The target was a PAS domain-containing protein from Phyllobacterium.

Target sequence: MQPGKSHELIAYWEQLRGTRAAPERAEIAPAAISRQLADIFILQASAGGEAKFRLAGTRICSIHGRELKDSPFGTLWQTEDRRHISGLIANSLAGKKPVSINAEGMSVRERLSLFEFTLLPLASEASEQFMLGMIVSLGQPFWLESDSIIENSIRSIATLDSRRISRDQVVSRTLQSPKSAIHTIIGKKADHLRLLEGGKSSKQAKTDVKPLS

Starting minibinder sequence: MSLEEALFRFFSGLVGDPEYDEDVREIVRFIIEENPDLFDRDEPLTDEELWAIFDAFMRLLFGNAFSESSIRRVFERRKGRLRRIIEDYQRRRR

All structures and binding effects described here were predicted by computation, not measured.

Swapping in D55L left predicted binding about where it started. Neither Asp55 nor its leucine replacement, in the binder's third helix, kept a steady contact with the target. The pose shifted and binder Arg73 came away from target Met106, at no evident cost. The starting design remained the parent.

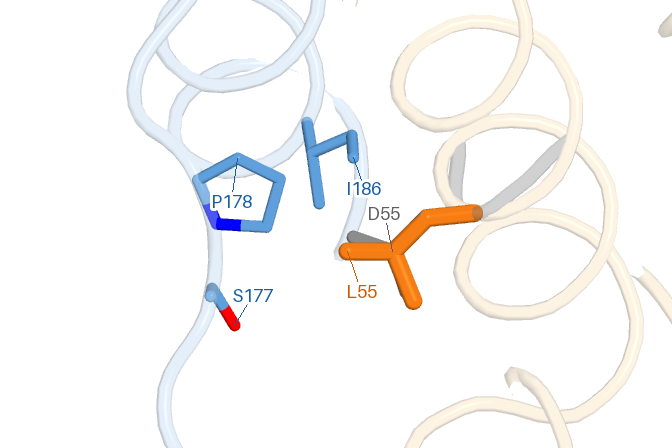
D55L near target Ser177, Pro178 and Ile186 (blue), with the old side chain (gray) overlaid on the pose of the new one (orange). Dashes in these pictures mark polar contacts in a single prediction; the text counts only contacts that most of the models share.

With L38V, the binder appeared in the model to bind about as tightly as the parent. This binder loop position made no lasting contact with either side chain, so the shorter valine probably had little packing to lose. The mutation was not kept.

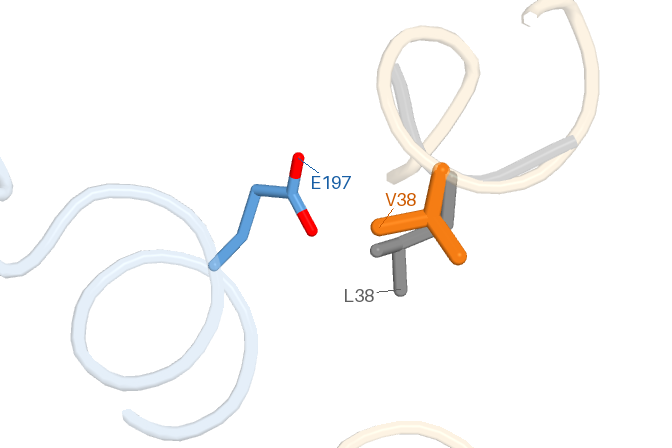
L38V and target Glu197, with the parent overlaid on the new pose.

When the D37N candidate was assessed, its computed binding roughly matched the parent's. Binder Asp37, in the same loop, had no regular partner, and the neutral asparagine only grazed target Val209. Binder Arg73 again left target Met106, and the parent was retained.

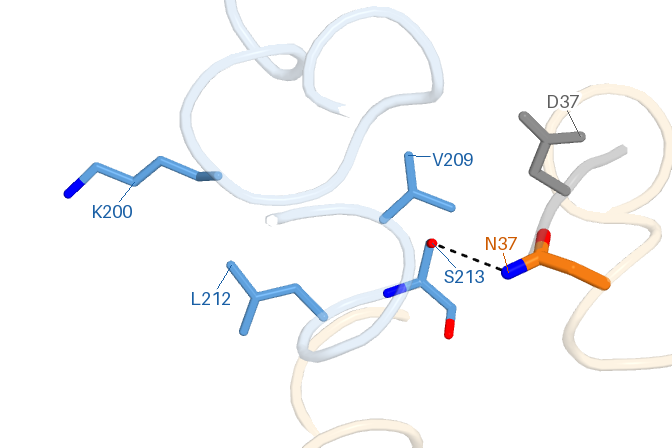
D37N with target Lys200, Val209, Leu212 and Ser213.

In the G16S+Y20H+A56M candidate, the binder's predicted hold on the target was weaker. Binder loop residue Gly16 had only brushed target Arg111, Phe142 and Trp143, whereas serine hydrogen-bonded to Arg111 and rested against it. Nearby, binder Tyr20 had leaned on target Ile182, but histidine met Pro178 instead. Position 56 in the third helix stayed unengaged, and binder Leu60 lost target Lys189. The lost packing may have outweighed the new hydrogen bond, although no mutation was tested alone. The set was dropped.

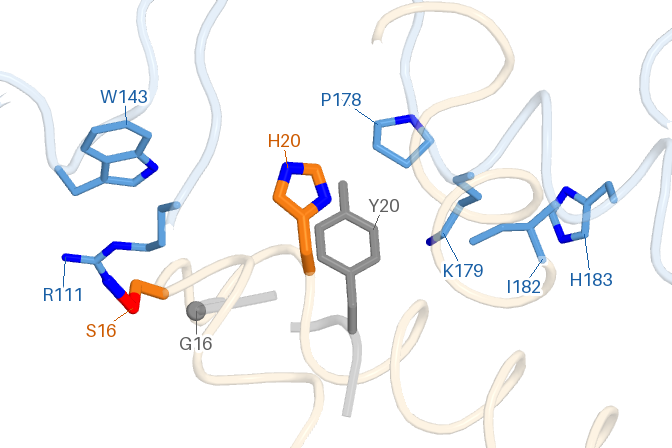
Y20H and G16S with target Arg111, Trp143, Pro178 and Ile182.

When the binder took on P36R+E43G+M58Q, its engagement with the target was predicted to be preserved. Binder loop positions 36 and 43 had no stable partners before or after, which may explain why their charges mattered little. In the third helix, glutamine gave up the faint touch of Met58 on target Leu112. The parent stayed as it was.

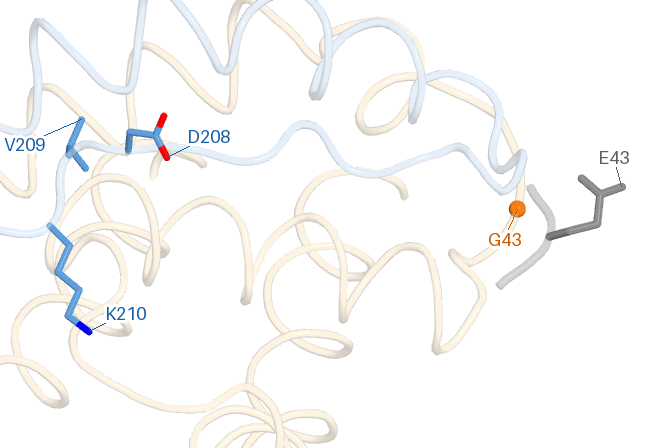
E43G with target Asp208, Val209 and Lys210.

The G13D candidate showed improved predicted binding. Gly13, in the binder's first helix, had offered only a backbone hydrogen bond to target Arg111. Aspartate kept that bond and added salt bridges to target Arg109 and Arg111. Placing a carboxylate beside these positively charged side chains was the likeliest source of the gain.

The pose also moved. Binder Glu19 paired with target Lys179, and binder Arg78 bonded to the backbone of target Glu110 while approaching the like charge of Arg111. Binder Arg73 lost its packing against target Met106. This candidate became the parent.

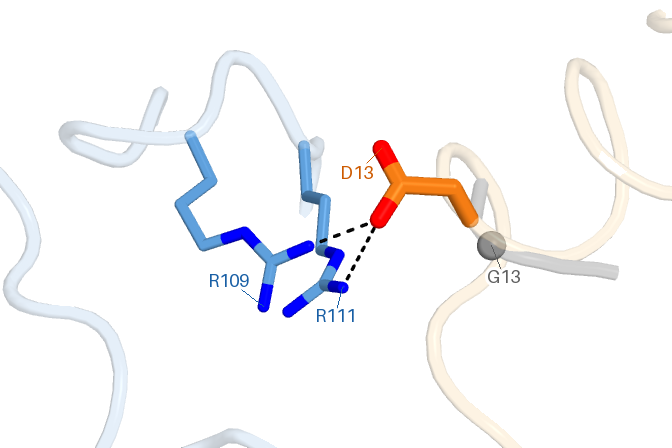
G13D with target Arg109 and Arg111.

Swapping in F30L+E33K+L61K produced a stronger predicted binder than the new parent. In the binder's second helix, Phe30 had lain against target Ala190 and Leu193, while the smaller leucine settled on Ile186, an aliphatic partner suited to it. Binder position 33 made no steady contact with either charge. In the third helix, Lys61 gave up the packing and backbone hydrogen bond that Leu61 had made with target Ile182.

Binder Glu19 and Tyr20 also lost target Lys179, and binder Ile27 lost target Ile186. With so much removed, the contacts did not readily explain the gain, and no single mutation could be credited. All three were carried forward in the parent, alongside G13D.

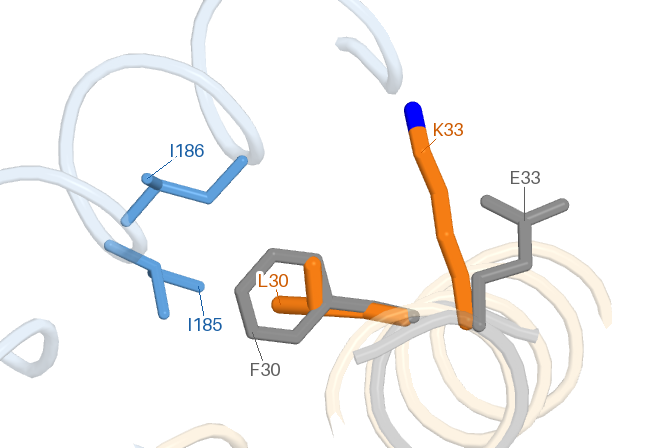
F30L and E33K with target Ile185 and Ile186, the earlier binder overlaid on the new pose.

With A65Q, the modelled binder appeared to grip the target just as tightly. This binder loop residue hydrogen-bonded to target Arg155 through its backbone, which glutamine could supply as well as alanine. The longer side chain added no steady contact and was not adopted.

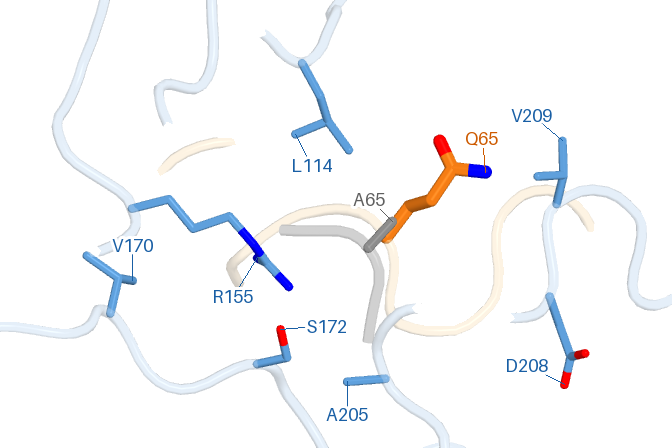
A65Q with target Leu114, Arg155, Val170 and Ser172.

Assessed next, I53V+A65Q+S69A was predicted to bind about as strongly as the parent. Binder Gln65 again kept the backbone bond to target Arg155. Positions 53 and 69, in the binder's third and fourth helices, had no persistent target partners before or after trimming. The parent was unchanged.

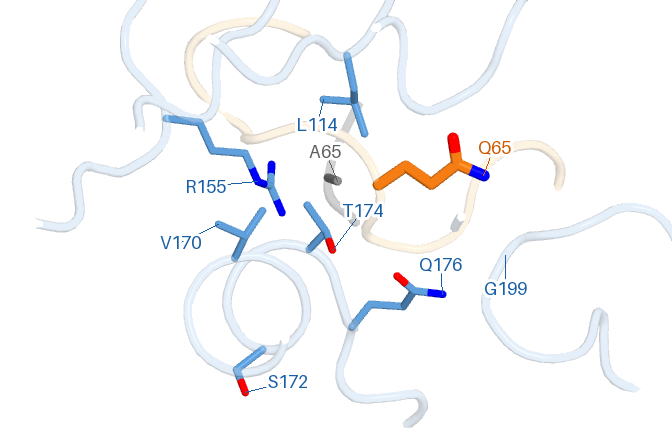
A65Q with target Leu114, Arg155, Thr174 and Gln176.

In the D55S+R73Y+R81M candidate, the computed hold on the target was far weaker. Arg73 and Arg81, both in the binder's fourth helix, had formed salt bridges with target Glu151 and Glu110, respectively. Tyr73 lay against target Met106 and Glu110 instead, and Met81 found no partner. Binder Ser70 lost its hydrogen bond to target Ser153 and its packing with Glu104, while binder Leu30 and Leu60 gained contact with target Ile182.

Binder position 55 remained out of contact and had earlier tolerated leucine. Suspicion therefore fell on the arginine replacements, whose neutral side chains could not complement the target's glutamates, though their effects were not separated. The candidate was discarded.

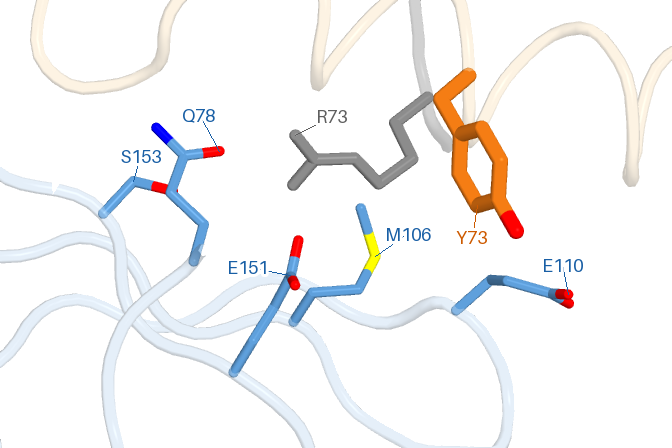
R73Y with target Gln78, Met106, Glu110, Glu151 and Ser153.

Once the binder took on G16A+V74A+R78Q, its expected engagement was severely impaired. Val74, in the binder's fourth helix, had nestled against target Met106, Glu110 and Leu112, but alanine scarcely reached the first two. A turn along, Gln78 still touched target Glu110 but lacked the hydrogen bonds of Arg78 to the backbone of target Arg109 and Glu110.

Binder Ala16 gained packing with target Arg111 and Trp143, binder Arg59 reached target Pro178, and the like-charge approach to target Arg111 disappeared. These apparent benefits were probably outweighed by the losses on the fourth helix, although harm from replacing Gly16 could not be excluded. None of the mutations was kept.

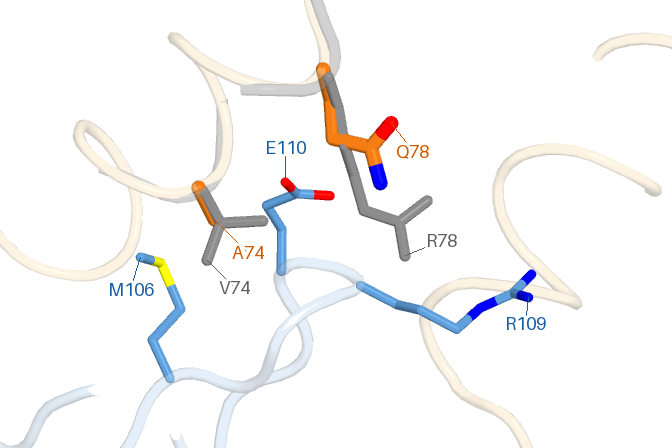
R78Q and V74A with target Met106, Arg109 and Glu110, the parent overlaid on the new pose.

The L60Y+F62S+E68N candidate showed reduced binding in the prediction. In the binder's third helix, Leu60 had packed against target Ile185, and the bulkier tyrosine met Ile186 instead. Binder positions 62 and 68 had no steady target contact in either form. Tyrosine may have fitted the aliphatic surface less well, or removing the Phe62 ring may have loosened the binder's own packing. The contacts did not settle the question, and the parent stood.

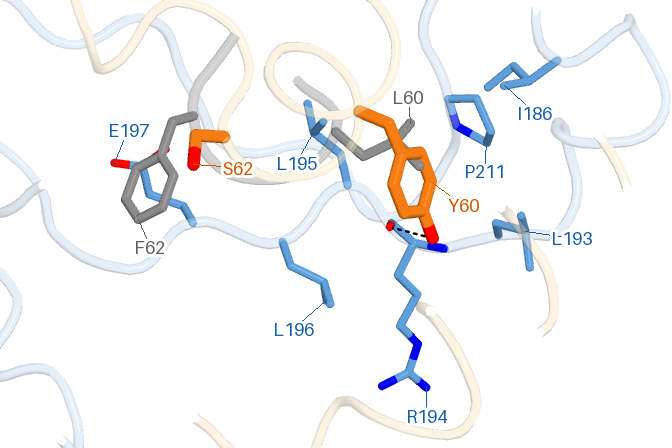
L60Y and F62S with target Ile186, Leu193 and neighbouring residues.

Swapping in E26R gave a candidate predicted to bind much like the parent. Glu26, in the binder's second helix, had rested on target Ile182, while arginine made no consistent contact. Both that packing and the negative charge seemed dispensable. The mutation was not carried forward.

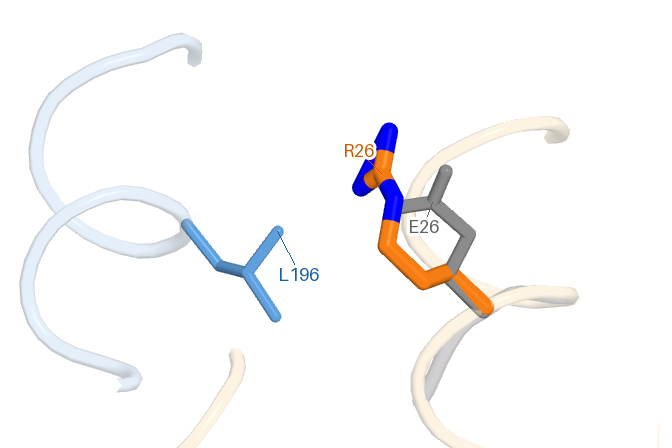
E26R and target Leu196, with the parent overlaid on the new pose.

With D23V, modelled binding appeared essentially as tight as before. Neither aspartate nor valine engaged the target from this site in the binder's second helix. A shift in pose brought binder Leu30 against target Leu193 without a clear benefit, so the parent was kept.

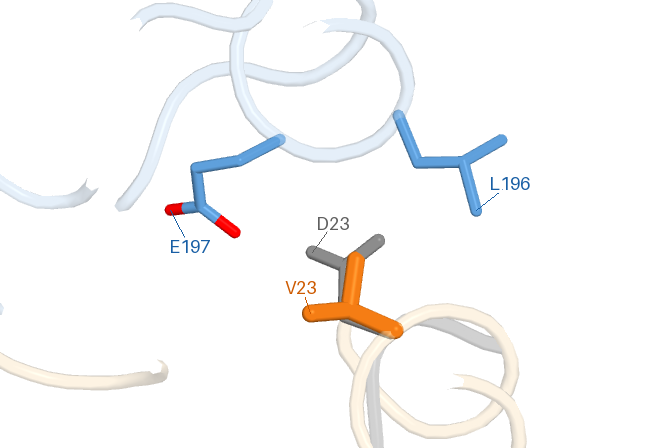
D23V with target Leu196 and Glu197, the parent overlaid on the new pose.

On assessment, A65W had about the same predicted affinity as the parent. The binder's tryptophan preserved the backbone bond to target Arg155 and spread its ring over target Leu114, Leu138, Gly139 and Leu175. Why this extra packing brought no gain was unclear. Alanine, glutamine and tryptophan all fared alike, suggesting that the backbone did the useful work here. Ala65 stayed.

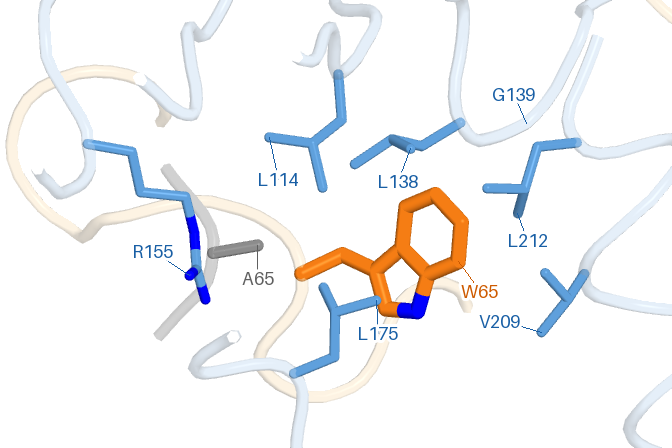
A65W with target Leu114, Leu138, Gly139, Arg155 and Leu175.

In the R41A+F62H+F66W candidate, the binder's predicted hold was much weaker. Binder loop residue Phe66 had covered target strand residues Leu112, Ser113 and Leu114. Tryptophan retained these and reached Glu104, but binder Asn64 lost its backbone hydrogen bond to target Arg155. Binder positions 41, in a loop, and 62, in the third helix, remained without steady target partners.

The larger ring may have displaced the loop. However, both candidates that replaced binder Phe62 fared worse, so an indirect structural role for that residue was also plausible. The set was rejected.

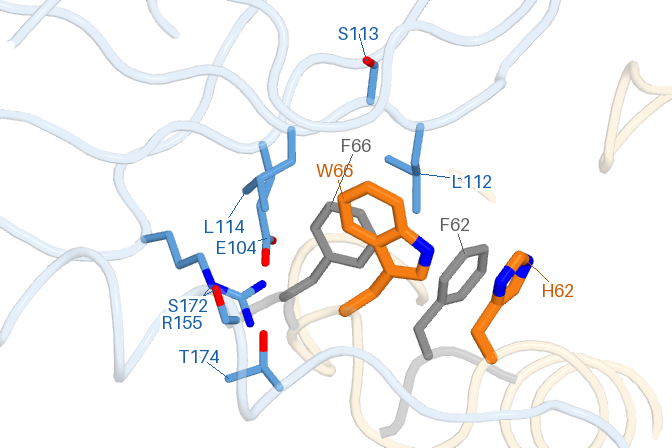
F66W and F62H with target Glu104, Leu112, Ser113, Leu114 and Arg155.

The best design overall was G13D+F30L+E33K+L61K, which was predicted to bind far better than the start and had a confidently modelled interface.

Final sequence: MSLEEALFRFFSDLVGDPEYDEDVREIVRLIIKENPDLFDRDEPLTDEELWAIFDAFMRLKFGNAFSESSIRRVFERRKGRLRRIIEDYQRRRR

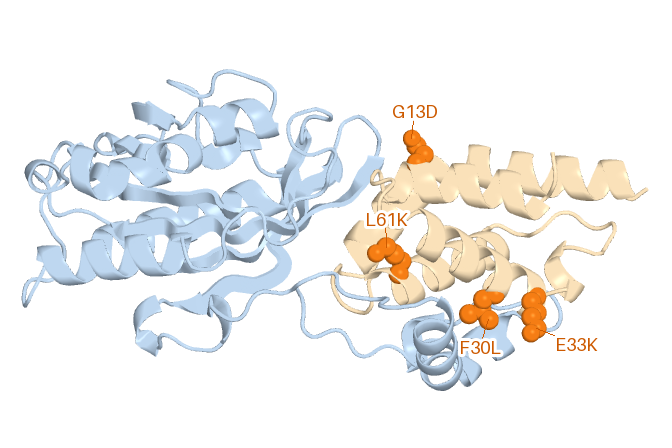
The final complex, with the target in pale blue, the binder in pale orange and the side chains changed from the start as orange spheres.

The predictions favored a binder that complemented the charges on and beside the target's strands. An aspartate at binder position 13, facing target Arg109 and Arg111, was the only gain traced to a single mutation. On the binder's fourth helix, the preferred arrangement had Arg73 and Arg81 paired with target Glu151 and Glu110, Arg78 bonded to the target backbone, and a branched hydrophobic Val74 against target Met106 and Leu112.

The favored interface also kept binder Phe66 over target Leu112 to Leu114, the small hydroxyl-bearing Ser67 and Ser70 bonded to target Glu104, and the backbone of binder residues 64 and 65 bonded to target Arg155. Aliphatic binder Leu30 and Leu60 met target Ile186 and Ile185, though neither was tested alone.

The models disfavored combinations that stripped the fourth helix of its contacting arginines or valine, enlarged binder Leu60 or Phe66 while replacing Phe62, or altered binder Gly16 together with Tyr20. Extra bulk at binder position 65, and single mutations at sites with no steady target contact, brought no predicted benefit.